User: What should I make of the cysteine at this binding site?

Reply: It belongs to the target, the ribosomal processing cysteine protease Prp from Ferroacidibacillus organovorans, and sits in a helix near a loop histidine. All structures and outcomes here are computed, so every statement about binding rests on a prediction rather than a measurement.

User: These are the starting sequences, each numbered sequentially rather than by an antibody scheme.

Target: MIRVTVTRNENQTIERVVVSGHAGAGPLGFDLVCAGVSTLVVTCVNSIERLTGLHLNEVERDGYVRFDVPQSRDAQLLAEGMLIGVQDMEREYGAHITLRTMGKNK

Nanobody binder: QVQLVESGGGLVQPGGSLRLSCVDSRSGILPAMSNWYRQAPGKERELVAALLFGFGANYADSVKGRFTISRDNAKNTVYLQMRDLKPEDTAVYYCNLKANFFDRGAPWGQGTQVTVSS

Each variant edits the current lead, the best binder so far, and is compared with it. The binder's CDR3 residue Phe101 rests on the target's Ala35 and Thr39. Is proline in place of Phe101 expected to increase affinity?

Reply: Yes, an increase is expected, and this becomes the current lead. Proline keeps only the Thr39 contact, so the contacts don't explain the gain.

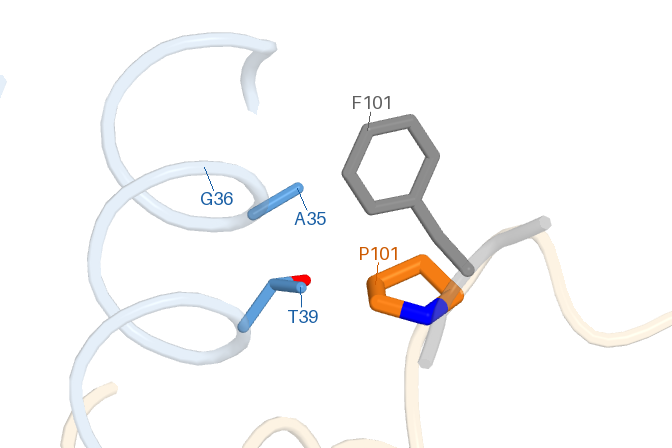
Proline in place of Phe101, with the old side chain gray, the new one orange, and target Ala35, Gly36 and Thr39 blue. Throughout, dashed lines are the polar contacts of just the one model drawn; the description keeps to bonds found in a majority of the models.

User: Phe53, in CDR2, lies against target Val42, Glu60 and Val65, with a backbone hydrogen bond to Ser38. True or false: tyrosine in place of Phe53 strengthens binding.

Reply: True, predicted binding improves, and tyrosine stays. It keeps those contacts, reaches target Val41 and hydrogen-bonds to Glu58. The hydroxyl probably suits the polar edge of this greasy patch.

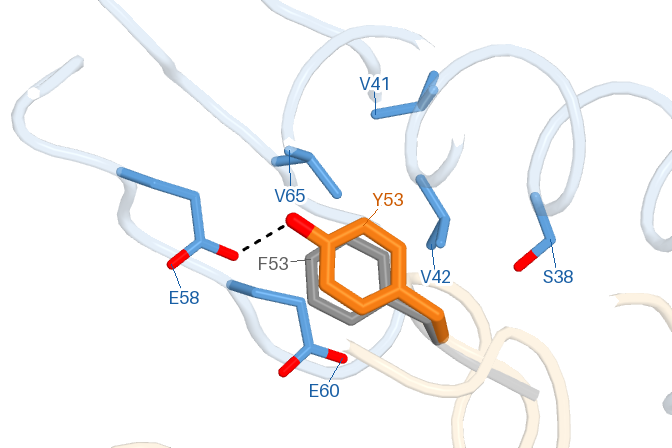
Tyrosine in place of Phe53, with target Ser38, Val41, Val42, Glu58, Glu60 and Val65.

User: Ile29, in CDR1, leans on target Arg50. Is arginine in place of Ile29 enhancing, neutral or detrimental?

Reply: Detrimental in the prediction, so isoleucine remains. Arginine hydrogen-bonds to target Asn46 and forms a salt bridge with Glu58, but leaves Arg50. The new polar contacts may not repay the cost of shedding water in this setting.

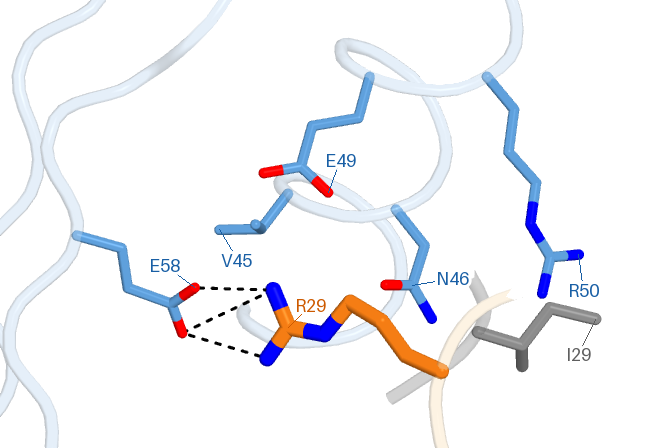
Arginine in place of Ile29, with target Asn46, Glu49, Arg50 and Glu58.

User: Leu52 covers target Cys34, Ala35 and Ser38, while Asn100 touches Thr39. Is complex formation favoured by isoleucine in place of Leu52 with serine in place of Asn100?

Reply: It is predicted to be disfavoured, and neither is kept. Serine still meets Thr39, but isoleucine only grazes target Ser38 and Glu60. Lost helix packing could matter, though the edits aren't separated.

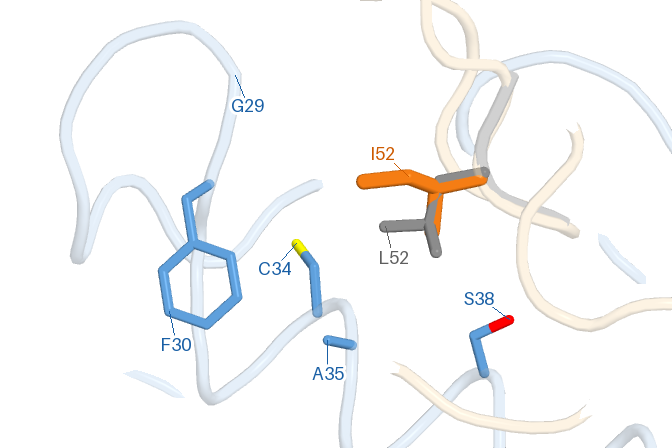
Isoleucine in place of Leu52, with target Cys34, Ala35 and Ser38.

User: Tyr53 spans the target's valine patch and bonds to Glu58; Asn100 meets Thr39. Does lysine in place of Tyr53, with phenylalanine in place of Asn100, impair binding?

Reply: Yes, predicted binding is severely impaired, and both are dropped. The complex has no reliable modelled arrangement, so new contacts can't be read. Trading a ring for a charge among valines is plausibly costly, but either edit could be responsible.

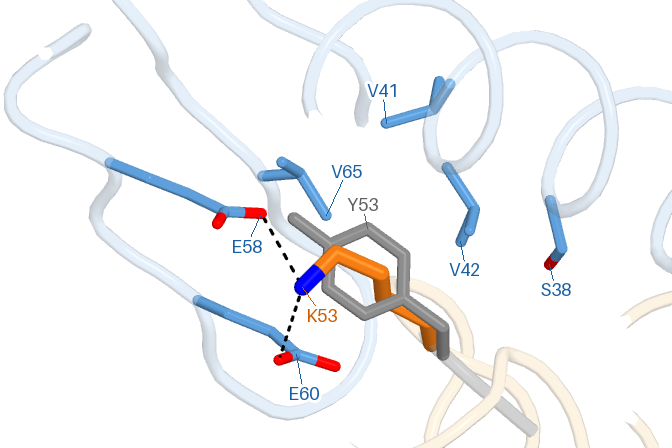
Lysine in place of Tyr53, with target Val41, Val42, Glu58 and Val65.

User: Ala50, in CDR2, touches Phe30 in a target loop. Is tryptophan in place of Ala50 expected to increase affinity?

Reply: No, essentially no change is expected, so alanine stays. Tryptophan lies against target Gly29 and Phe30 and hydrogen-bonds to the Gly29 backbone. There seems to be room for bulk here, but little reward.

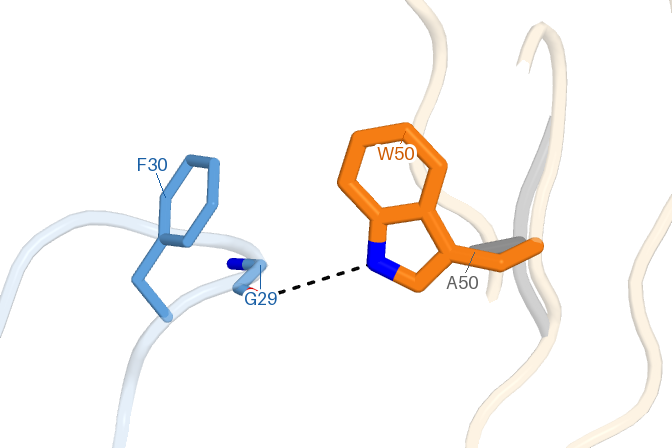
Tryptophan in place of Ala50, with target Gly29 and Phe30.

User: Asn100 sits against target Thr39. True or false: alanine in place of Asn100 strengthens binding.

Reply: False; predicted binding weakens, and asparagine stays. Alanine hardly reaches Thr39, and the binder's Ile29 loses target Arg50. Asparagine may offer a useful combination of reach and polarity.

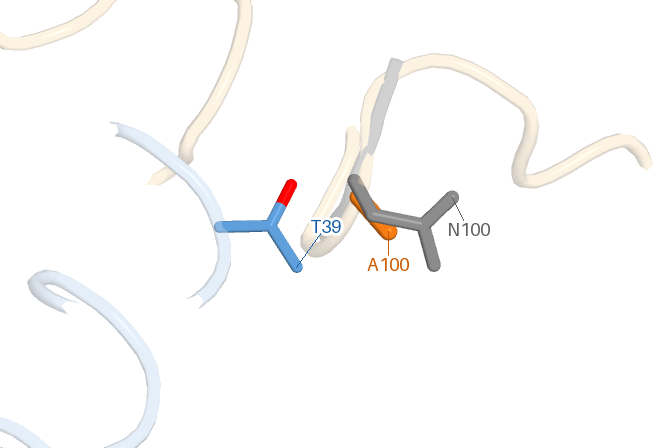
Alanine in place of Asn100, with target Thr39.

User: Beyond Asn100 and its contact with target Thr39, Phe102 brushes target Leu32. How would you classify leucine in place of Asn100 with tryptophan in place of Phe102?

Reply: As detrimental to predicted affinity; neither carries forward. Both new side chains rest on Thr39, so the contacts offer no clear explanation, although every variant lacking Asn100 so far fares worse.

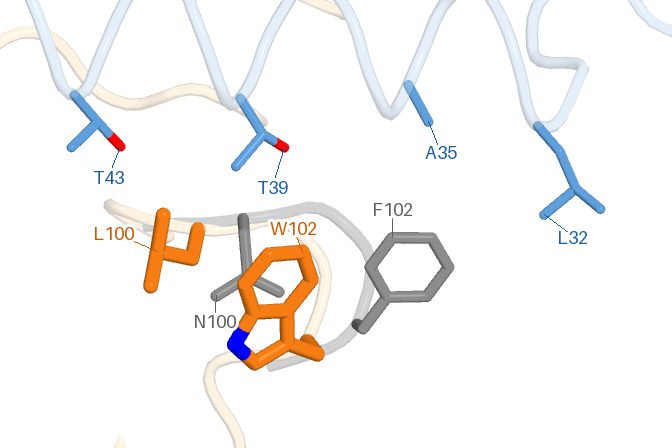
Leucine in place of Asn100 and tryptophan in place of Phe102, with target Leu32, Ala35, Thr39 and Thr43.

User: Ala50 meets target Phe30, and Gly56 skims Asp62. Is complex formation favoured by leucine in place of Ala50 with asparagine in place of Gly56?

Reply: Disfavoured, by prediction, so both are discarded. Leucine finds no lasting partner, while asparagine touches target His22 and makes a backbone hydrogen bond with Asp62. The binder's Leu52 loses target Ser38, perhaps because CDR2 shifts.

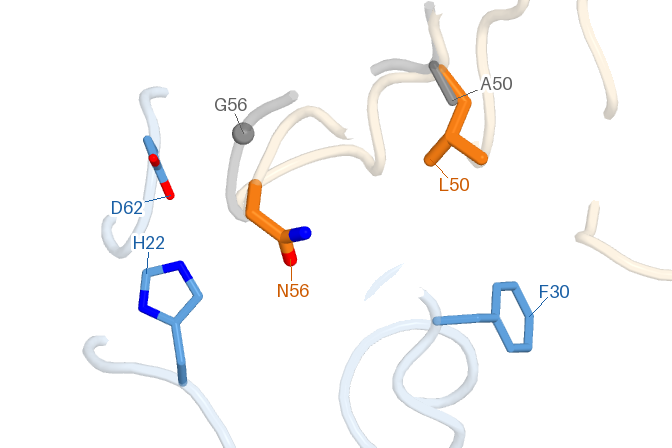
Leucine in place of Ala50 and asparagine in place of Gly56, with target His22, Phe30 and Asp62.

User: Pro31, in CDR1, grazes target Val42, and Ala50 touches Phe30. Does valine in place of Pro31, with proline in place of Ala50, impair binding?

Reply: No, it improves predicted binding, and both join the current lead. Valine still only grazes Val42 and proline has no stable contact, but the binder's Leu30 now settles on target Val42 and Val45. The benefit may come indirectly from loop shape.

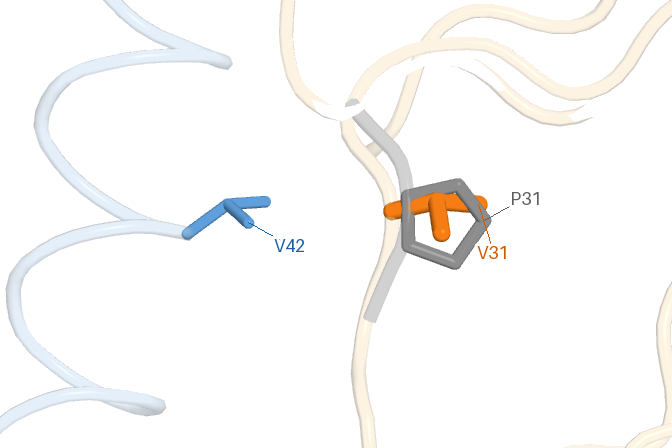
Valine in place of Pro31, with target Val42.

User: Gly28 lightly touches target Asn46 and Glu49, Ile29 now only brushes Asn46 and Arg50, and Leu52 covers Cys34, Ala35 and Ser38. Are serine in place of Gly28, arginine in place of Ile29 and isoleucine in place of Leu52 together expected to increase affinity?

Reply: Yes, an increase is expected, and all are kept. Serine hydrogen-bonds to target Arg50, arginine forms salt bridges with Glu49 and Glu58, and isoleucine moves to target Leu28. Arginine loses out earlier on its own, so its surroundings probably matter: here it reaches Glu49 while serine attends to Arg50. No single edit can take the credit.

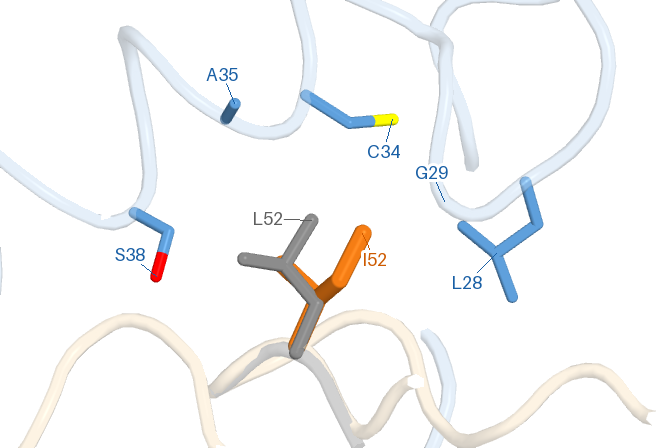
Isoleucine in place of Leu52, with target Leu28, Gly29, Cys34, Ala35 and Ser38.

User: Gly56 lies just within reach of target Leu28 and Asp62. True or false: asparagine in place of Gly56, alone, strengthens binding.

Reply: False; modelled binding gets weaker, and glycine stays. Asparagine hydrogen-bonds to target His22 and touches Asp62, but the binder's Tyr53 loses target Glu58. Glycine may let CDR2 sit better, consistent with the earlier variant carrying this edit.

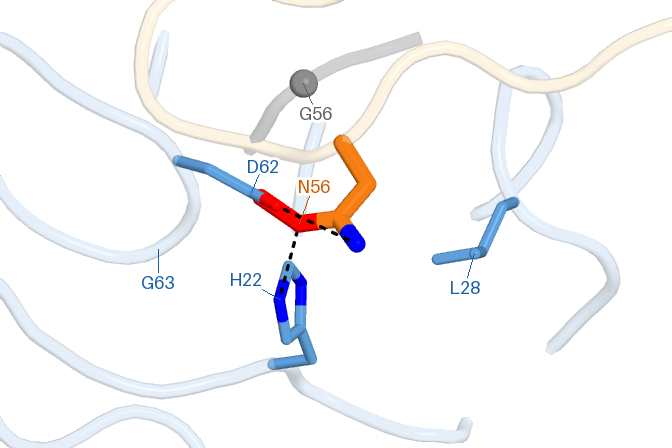
Asparagine in place of Gly56, with target His22, Leu28, Asp62 and Gly63.

User: Arg29 pairs with target Glu49 and Glu58, while Met33 skims Gly29. Is isoleucine in place of Arg29, with leucine in place of Met33, enhancing, neutral or detrimental?

Reply: Detrimental, as predicted here; the current lead stands. Isoleucine returns to target Arg50, leucine scarcely meets Ala35, and the binder's Ala32 loses its backbone bond to target Ser38. The missing salt bridges likely contribute, though leucine may too.

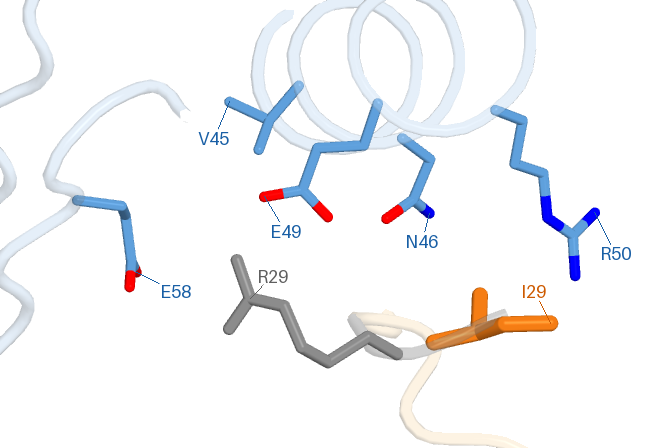
Isoleucine in place of Arg29, with target Glu49, Arg50 and Glu58.

User: Phe102 now rests on target Phe30. Is complex formation favoured or disfavoured by leucine in place of Phe102?

Reply: Neither; predicted formation is about the same, and phenylalanine remains. Leucine makes no persistent contact, while the binder's Ala99 gains a backbone hydrogen bond to target Thr39. The ring contact seems dispensable or compensated.

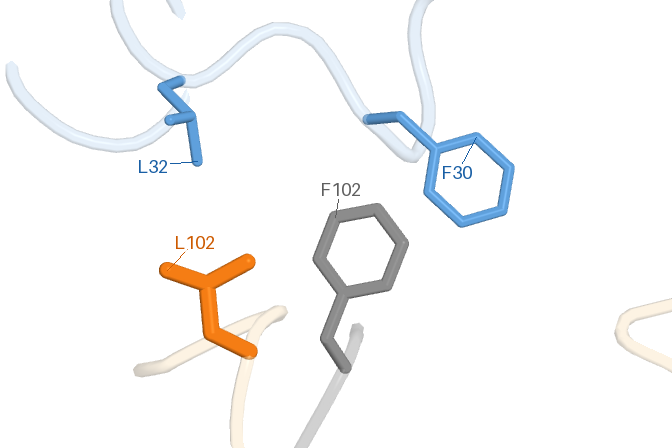
Leucine in place of Phe102, with target Phe30 and Leu32.

User: Ser27 has no regular target partner, and Pro101 grazes target Gly29 and Phe30. Does threonine in place of Ser27, with methionine in place of Pro101, impair binding?

Reply: No; predicted binding is left intact but no better, so neither is adopted. Threonine stays unengaged, while methionine touches target Ala35 and makes a backbone hydrogen bond with Thr39. These added contacts apparently bring little net benefit.

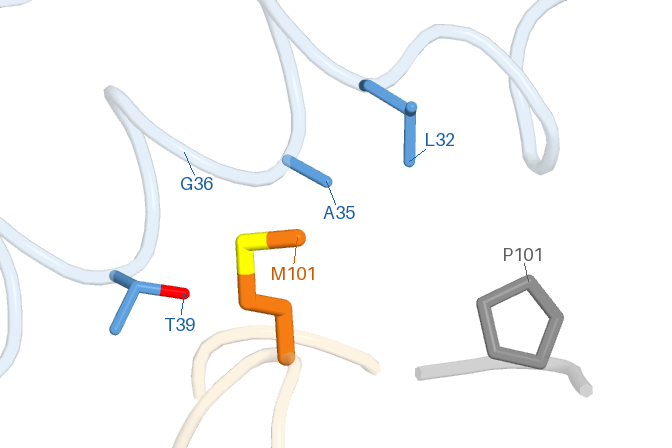
Methionine in place of Pro101, with the old binder laid onto the new pose and target Leu32, Ala35, Gly36 and Thr39 drawn.

User: Arg29 bridges target Glu49 and Glu58. Is lysine in place of Arg29 expected to increase affinity?

Reply: No; a decrease is expected, and arginine stays. Lysine loses the salt bridges and merely brushes target Asn46. Positive charge alone seems insufficient; arginine's longer, forked side chain probably spans the glutamates better.

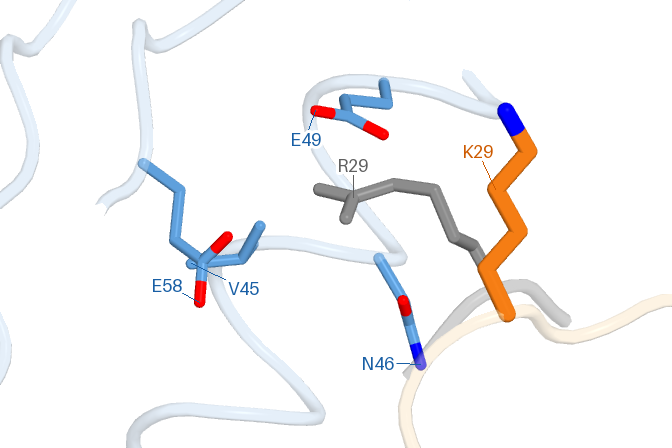
Lysine in place of Arg29, with target Asn46, Glu49 and Glu58.

User: Met33 barely reaches target Gly29, and Gly105, in CDR3, has no lasting contact. True or false: phenylalanine in place of Met33, with aspartate in place of Gly105, strengthens binding.

Reply: True, predicted binding improves, and both enter the current lead. The ring settles on target Ala35, while aspartate has no steady partner. That suggests the ring helps, though this variant can't separate them.

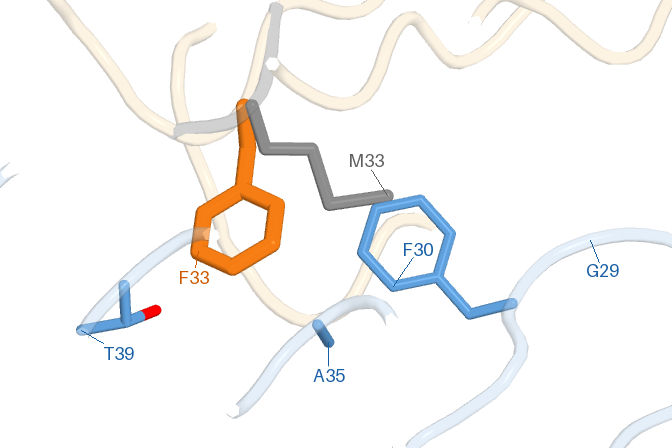
Phenylalanine in place of Met33, with target Gly29, Phe30, Ala35 and Thr39.

User: Phe33 sits on target Ala35. How would you classify methionine in place of Phe33, keeping Asp105?

Reply: Detrimental in the prediction, so phenylalanine stays. Methionine only grazes Ala35. This isolates a contribution from the ring, whose broad face probably covers the small alanine better.

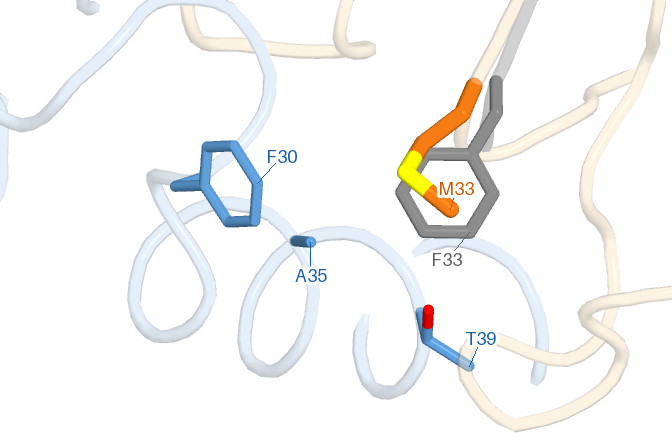
Methionine in place of Phe33, with target Phe30, Ala35 and Thr39.

User: Leu30 nestles against target Val42, Val45 and Glu58, with a backbone hydrogen bond to Asn46. Is complex formation favoured by glutamate in place of Leu30?

Reply: It is predicted to be strongly disfavoured, so leucine remains. Glutamate keeps the backbone bond but loses Val45 and brings negative charge close to target Glu58. The binder's Ser28 and Ala32 also lose their hydrogen bonds. Repulsion and charge on a greasy surface are the likely causes.

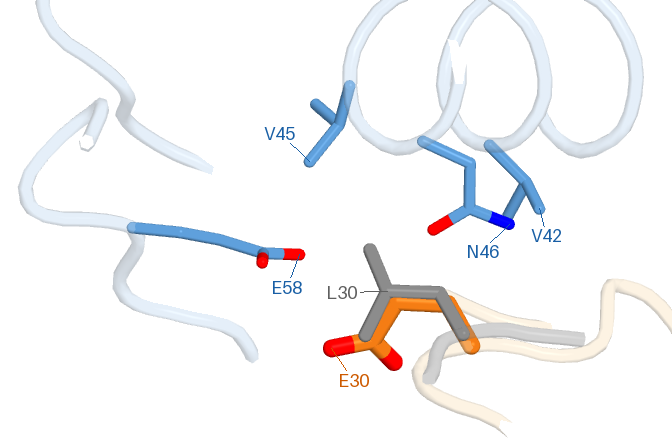
Glutamate in place of Leu30, with target Val42, Val45, Asn46 and Glu58.

User: Which design is best overall, and what does this target want?

Reply: The current lead is best, with a confidently modelled interface and far better predicted binding than the start. It carries Ser28, Arg29, Val31, Phe33, Pro50, Ile52, Tyr53, Pro101 and Asp105.

Final binder: QVQLVESGGGLVQPGGSLRLSCVDSRSSRLVAFSNWYRQAPGKERELVAPLIYGFGANYADSVKGRFTISRDNAKNTVYLQMRDLKPEDTAVYYCNLKANPFDRDAPWGQGTQVTVSS

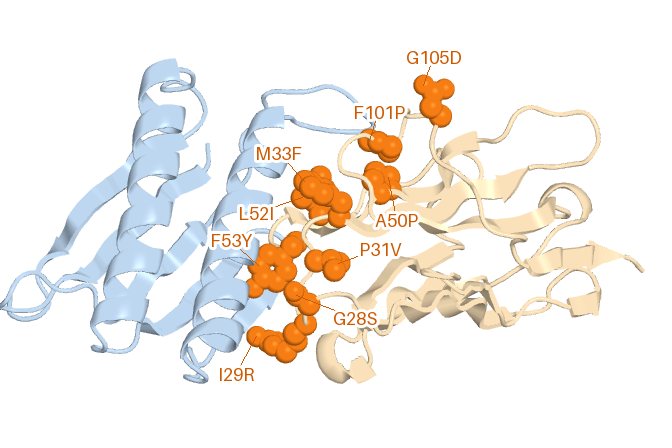
The whole final complex, with the target pale blue, the binder pale orange, and side chains that differ from the start as orange spheres.

The predictions favor an interface carried by CDR1 and CDR2. Along the target's helix, they favor a hydrophobic binder Leu30 on Val42 and Val45, and an aromatic Phe33 on Ala35. The binder's Tyr53 puts a ring on target Val42 and Val65 and a hydroxyl by Glu58. Binder Arg29 suits target Glu49 and Glu58 in the later setting, where Ser28 bonds to target Arg50.

The binder's Phe55 lies against target Ile2, His22, Cys34 and Val37, and its Gly54 backbone bonds to target Glu60 and Gly63. Both look central, though no variant tests them.

The predictions favor keeping binder Gly56 and Asn100, and avoiding negative charge at binder position 30, lysine at 29 and probably loss of the ring at 53. Extra bulk at binder position 50 earns nothing, and added contacts alone do not ensure better predicted binding.